The target was an AlpA family transcriptional regulator from Pseudovibrio denitrificans.

Target sequence: MARMNDSDKVGTILLTLTELSEMMKLSFSRLWKLRKDCDKNGFPKPIRIHDGARGLRWRLDEVEIWMESRRTTSGI

Starting antibody Fv, with its heavy chain (HC) and light chain (LC) each numbered sequentially: VH: EVQLVESGGGLVQPGGSLRLSCAASGYNFLMYAINWVRQAPGKGLEWMGWIHSFLGLPIYADSVKGRFTFSLDTSKSTAYLQMNSLRAEDTAVYYCARSLPSLRIDYWGQGTLVTVSS VL: DIQMTQSPSSLSASVGDRVTITCKASQNINNYLAWYQQKPGKAPKALIYSASKLESGVPYRFSGSGSGTDFTLTISSLQPEDFATYYCQQRYLSPSTFGQGTKVEIK

All structures and outcomes described here were computed, not measured by experiment.

The first design carried the swap LC Y49H, and the predicted verdict was a large loss. The original framework tyrosine had rested against target E68, whereas the histidine variant could not be placed on the target with confidence. The smaller, more polar ring may have covered that glutamate's side chain less well. The starting design was kept.

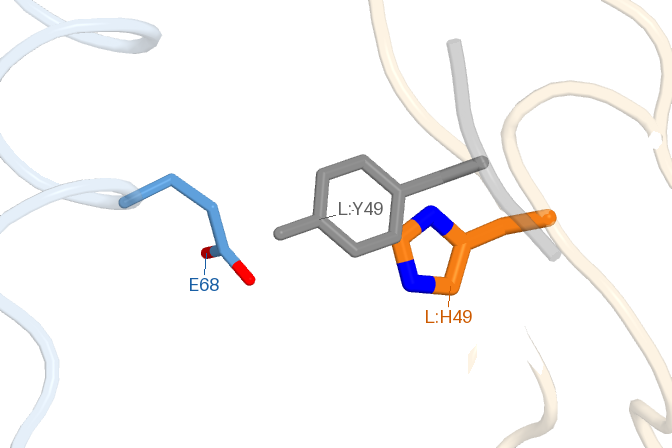
LC Y49H is shown with target E68, with the old side chain in gray, the new one in orange and target residues in blue. In every panel, a dashed line is a polar contact in that particular model; some don't hold up in repeat predictions, and the text doesn't count them.

When the binder took on HC L30I/Y32F, its predicted engagement with the target was severely impaired. In CDR-H1, HC L30 had lain against target M23, and HC Y32 had grazed target R71. No reliable complex emerged after the swaps. Moving a methyl branch and removing a hydroxyl look like mild changes, but either or both could have been responsible.

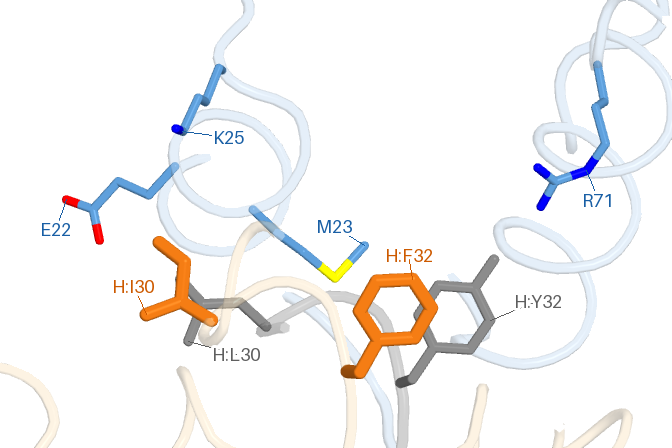
HC L30I/Y32F is shown with target E22, M23, K25 and R71.

The HC N28F/P101Y variant, set against the starting design, was predicted to be a much weaker binder. HC N28 in CDR-H1 had hydrogen-bonded to the backbone of target M23 and leaned on target K25, while HC P101 in CDR-H3 had sat against target V10 and E64. Phenylalanine cannot make that hydrogen bond, and tyrosine needs far more room than proline. The variant's placement was uncertain, so neither explanation could be checked.

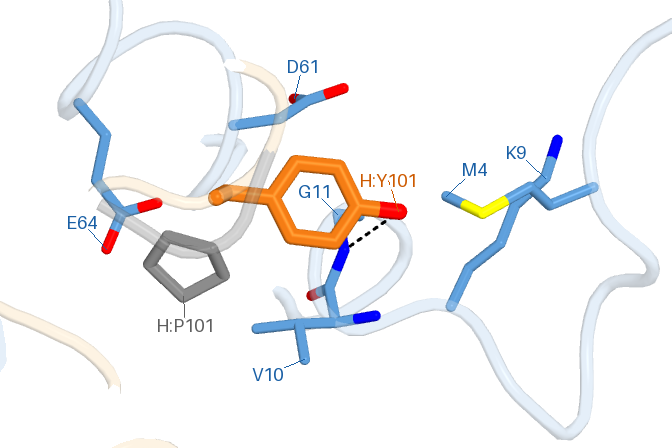
HC P101Y is shown with target M4, K9, V10, G11, D61 and E64.

HC N28D/R104P yielded a binder expected to grip the target far less firmly, with no dependable bound structure. Aspartate lacks the amide hydrogens that HC N28 probably offered to the backbone of target M23. Proline removed the charge behind the salt bridge from HC R104 to target E68 and may also have distorted CDR-H3. The two effects could not be separated.

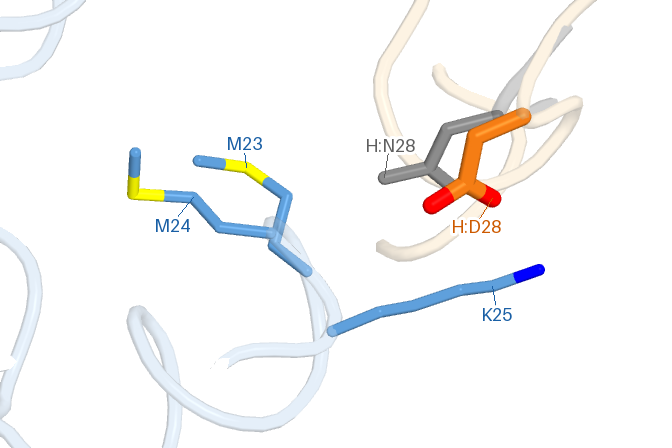
HC N28D, laid onto the earlier design's pose, is shown with target M23, M24 and K25.

The HC P101V variant was predicted to bind more strongly. Where proline had touched target V10 and E64, valine settled against target L60 and made a backbone hydrogen bond to target E64. Proline has no backbone NH, so freeing that donor while keeping a compact hydrophobic side chain plausibly explained the gain. Elsewhere, HC L100 reached target E68, which lost its contact with LC Y49 and its unfavorable closeness to LC E55. HC L30 also moved from target M23 to K25. This became the best design so far.

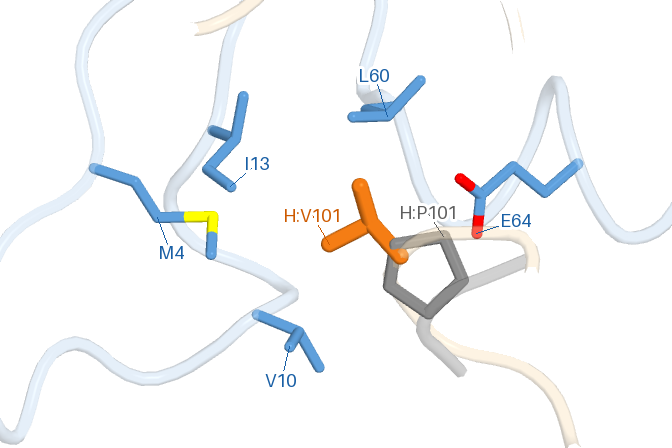
HC P101V is shown with target M4, V10, I13, L60 and E64.

HC R104Y was assessed next, and in the predictions it underperformed the best design so far. The CDR-H3 arginine had formed a salt bridge with target E68 while lying near the like charge of target R71. Tyrosine found no lasting contact, and the binder shifted, also losing a salt bridge between HC K65 and target D6. The arginine's attraction apparently outweighed its repulsion, and it was retained.

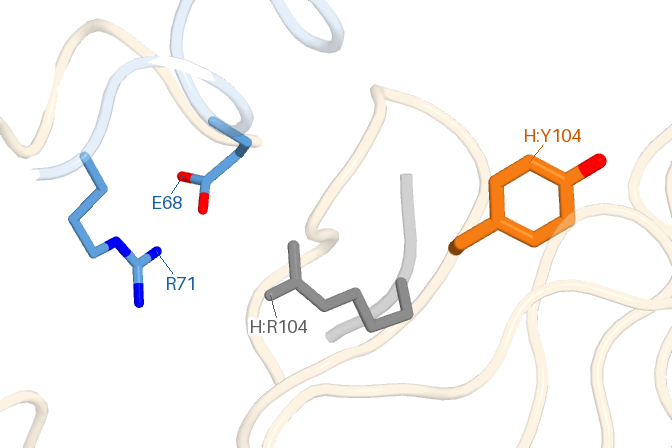
HC R104Y is shown with target E68 and R71.

For HC S102L, the computed verdict was a large loss. This CDR-H3 serine had nestled against target V10 and D61 and held target E64 through both backbone and side-chain hydrogen bonds. The leucine variant had no trustworthy placement. A small hydroxyl-bearing residue seemed to suit this acidic spot, where leucine added bulk and removed a hydrogen-bond donor.

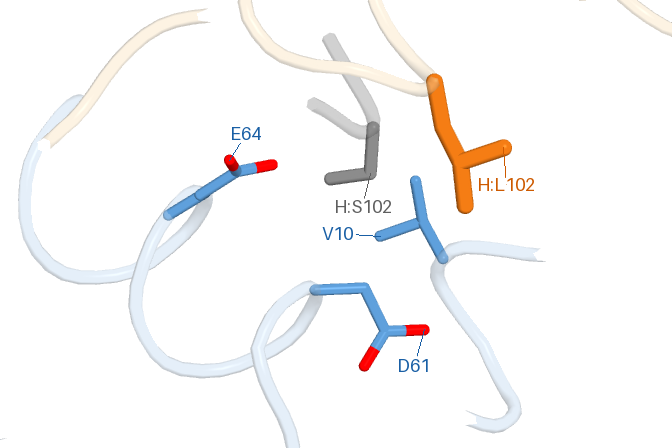
HC S102L is shown with target V10, D61 and E64.

Once the binder took on HC L55R, its modelled engagement was greatly impaired. The CDR-H2 leucine had only brushed target R3, M4, L15 and L60, yet arginine left the binding mode unresolved. A long, positive side chain probably fitted poorly among hydrophobic residues and another arginine. A light contact evidently did not make a position free to change.

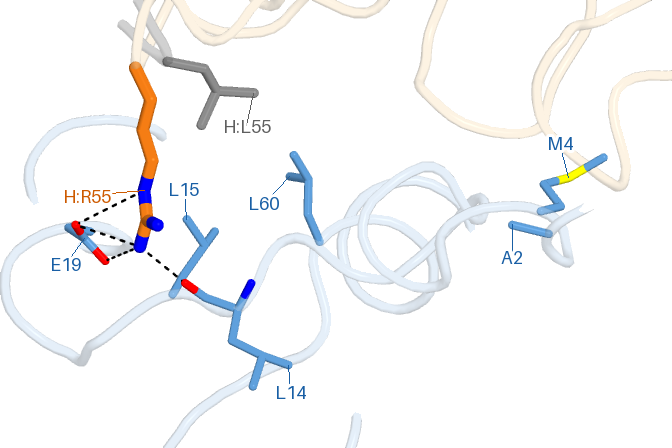
HC L55R is shown with target A2, M4, L14, L15, E19 and L60.

The LC Y49F variant, set against the best design so far, was predicted to be a roughly equivalent binder. Phenylalanine pressed against target E68, which the tyrosine by now only skimmed, while HC L100 lost its own contact with that glutamate. Taken with the histidine result, this suggested that a six-membered aromatic ring mattered more than the hydroxyl. The swap was not carried forward.

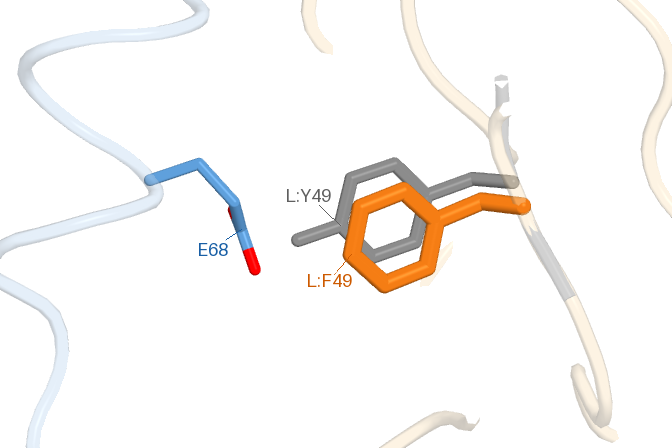
LC Y49F is shown with target E68.

HC L100Y/V101K produced a binder with a far weaker predicted grip. In CDR-H3, HC L100 had lain along target E64 and E68, and HC V101 had met target L60. Lysine might seem attractive near so many acidic residues, but the side chain it replaced faced a leucine, and the tyrosine may have crowded the target helix. No credible complex was obtained, and neither swap could be blamed alone.

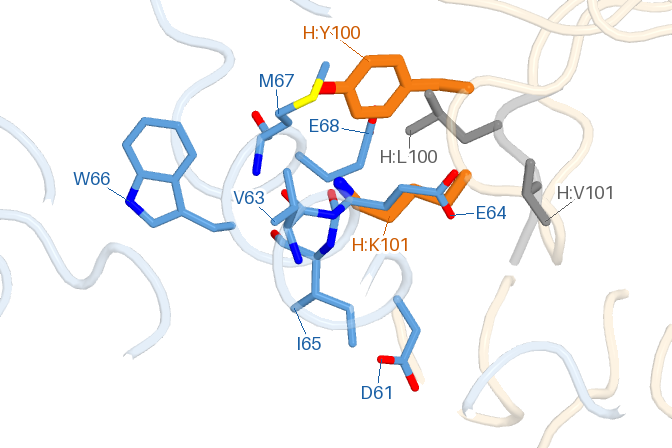
HC L100Y/V101K, laid onto the earlier design's pose, is shown with target D61 and V63 through E68.

The LC S56N variant was expected to bind about as strongly as the best design so far. The CDR-L2 serine had made no persistent contact, and asparagine only just reached target T72 and T73. Exchanging small polar residues at the rim seemed to matter little, and serine stayed.

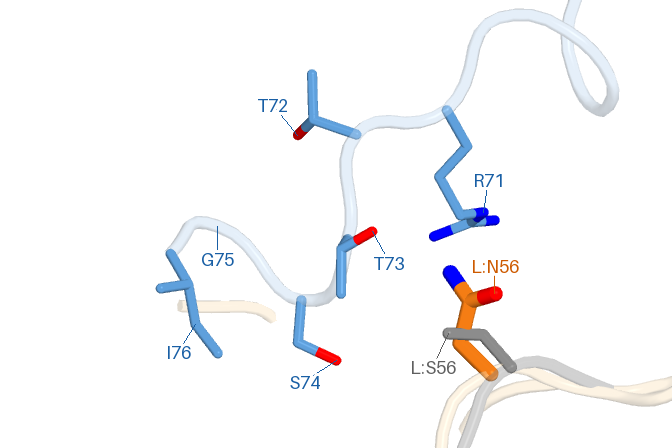
LC S56N is shown with target R71, T72, T73, S74, G75 and I76.

On assessment, HC L55K/LC Y32L fell far below the best design so far in the predictions. LC Y32 in CDR-L1 had covered target V10 and hydrogen-bonded to target D61, a bond that leucine's side chain cannot make. Lysine again put a positive charge at HC position 55, previously near target R3, M4, L15 and L60. Either swap could explain why the variant had no convincing bound arrangement.

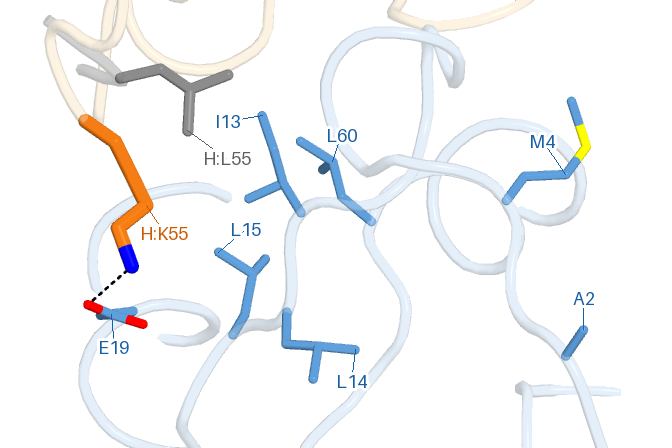
HC L55K is shown with target A2, M4, I13, L14, L15, E19 and L60.

For LC P95Y, the predicted verdict was a large gain. Neither residue at this CDR-L3 position made a stable contact with the target, so direct contacts did not explain it. However, neighboring LC S94 regained a backbone-to-backbone hydrogen bond with target D8 that the starting design had made, and HC V101 took over from HC S102 against target V10. Replacing the proline may have let the loop settle more favorably. The swap joined HC P101V in the best design so far.

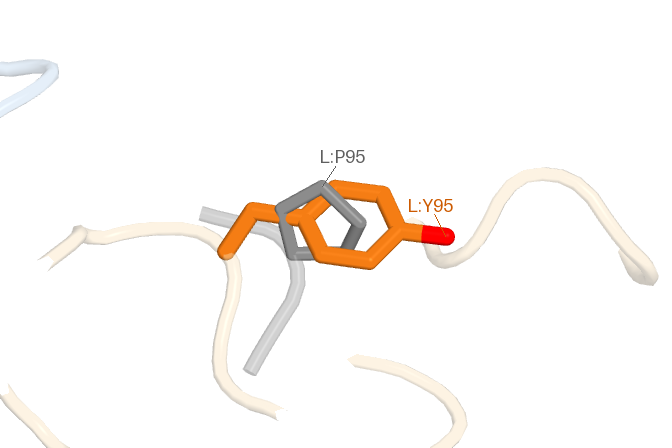
LC P95Y is shown with no target residue close enough to be drawn.

When the binder took on HC F54L/LC L93Y, its predicted engagement was enhanced. In CDR-H2, leucine kept the phenylalanine's contacts with target E19, E22 and M23. In CDR-L3, the larger tyrosine spread across target M4, D8 and K9, where leucine had met only K9. The binder shifted, bringing HC W50 onto target I13 and HC L55 onto target L15 and E19, while its losses included the salt bridge from HC D106 to target R71. Broader packing may have outweighed these, though neither swap was tested alone. Both were carried forward.

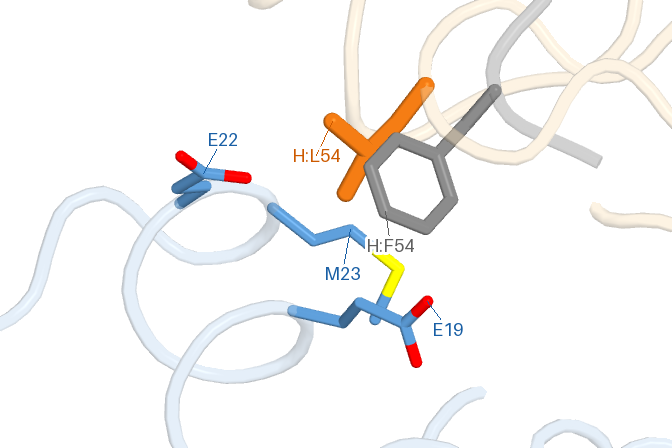
HC F54L is shown with target E19, E22 and M23.

The HC S102R variant, compared with the best design so far, was computed to be a much weaker binder. Arginine formed a salt bridge with target D61 and touched target V10, but it gave up the serine's hydrogen bonds to target E64 and approached the positive charge of target R59. As with leucine, losing the small hydroxyl side chain seemed costly, and a new salt bridge did not compensate.

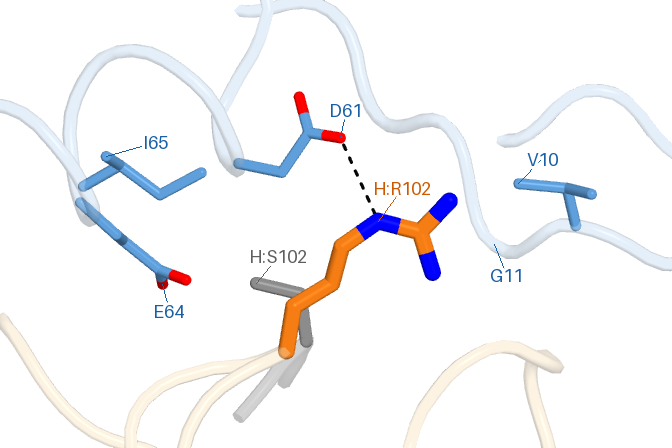
HC S102R is shown with target V10, G11, D61, E64 and I65.

LC S94D gave a binder predicted to hold the target far less firmly. The CDR-L3 serine had paired its backbone with that of target D8, and the aspartate variant could not be positioned reliably. Although that bond did not involve the side chain, a negative charge beside the target's aspartate may have pushed the backbones apart.

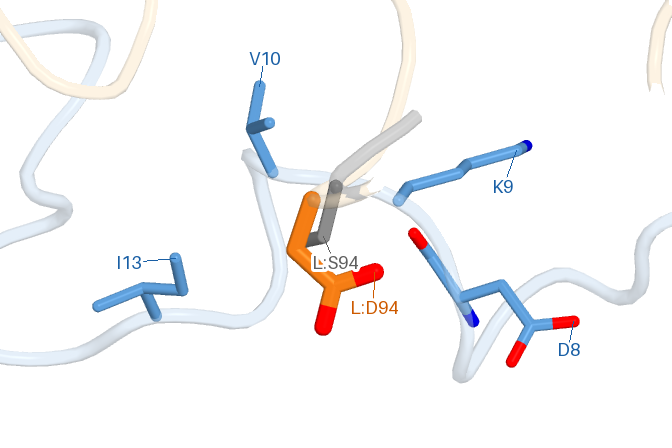
LC S94D, laid onto the earlier design's pose, is shown with target D8, K9, V10 and I13.

The LC R91K variant was predicted to bind about as strongly as the best design so far. Arginine and lysine at this CDR-L3 position both made only glancing contact with target V10. Keeping the charge and a long side chain probably left little to distinguish them, and arginine was retained.

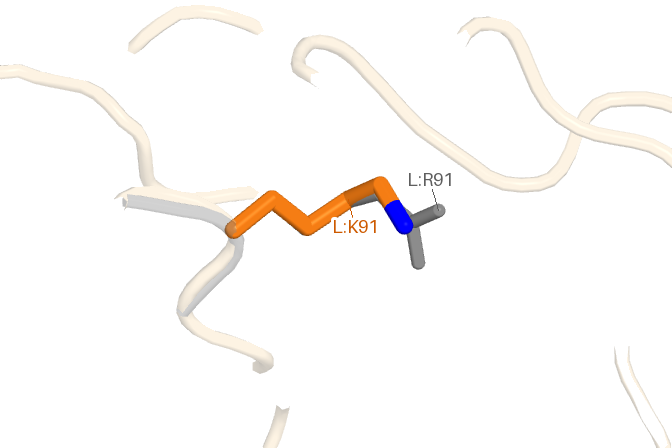
LC R91K is shown with no target residue near enough to be drawn.

The best design overall combined HC F54L/P101V with LC L93Y/P95Y. Its interface was modelled with confidence, and it was predicted to bind far better than the starting design.

Final sequence: VH: EVQLVESGGGLVQPGGSLRLSCAASGYNFLMYAINWVRQAPGKGLEWMGWIHSLLGLPIYADSVKGRFTFSLDTSKSTAYLQMNSLRAEDTAVYYCARSLVSLRIDYWGQGTLVTVSS VL: DIQMTQSPSSLSASVGDRVTITCKASQNINNYLAWYQQKPGKAPKALIYSASKLESGVPYRFSGSGSGTDFTLTISSLQPEDFATYYCQQRYYSYSTFGQGTKVEIK

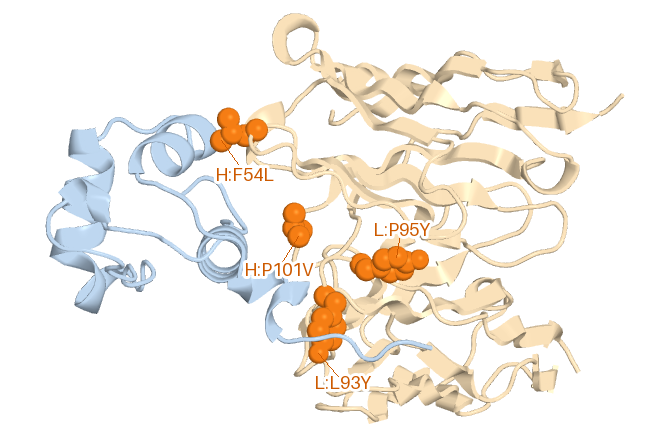
The whole final complex is shown with the target in pale blue, the binder in pale orange and the side chains that differ from the start as orange spheres.

Against this target, the predictions favored a CDR-H3 fitted to the acidic helix that carries target D61, E64 and E68. That meant a compact hydrophobic residue with a free backbone NH at HC 101, a small hydroxyl side chain at HC 102 for target E64, and arginine at HC 104 for target E68. HC L100 and L103, LC Y32 and a tyrosine or phenylalanine at LC 49 lined the same helix. Around target L15 to K25, the favored design used the hydrogen-bonding amide of HC N28 and leucines at HC 54 and 55. Near target M4 to V10, it used tyrosines at LC 92 and 93 and an uncharged serine at LC 94, with tyrosine in place of proline at LC 95.

The predictions disfavored bulk at HC 102, positive charge at HC 55, negative charge at LC 94, histidine at LC 49 and loss of the arginine at HC 104. Swaps at HC 28, 30, 32 and 100 and at LC 32, like tyrosine or lysine at HC 101, were tried only in pairs that fared poorly, so the case against each was less certain.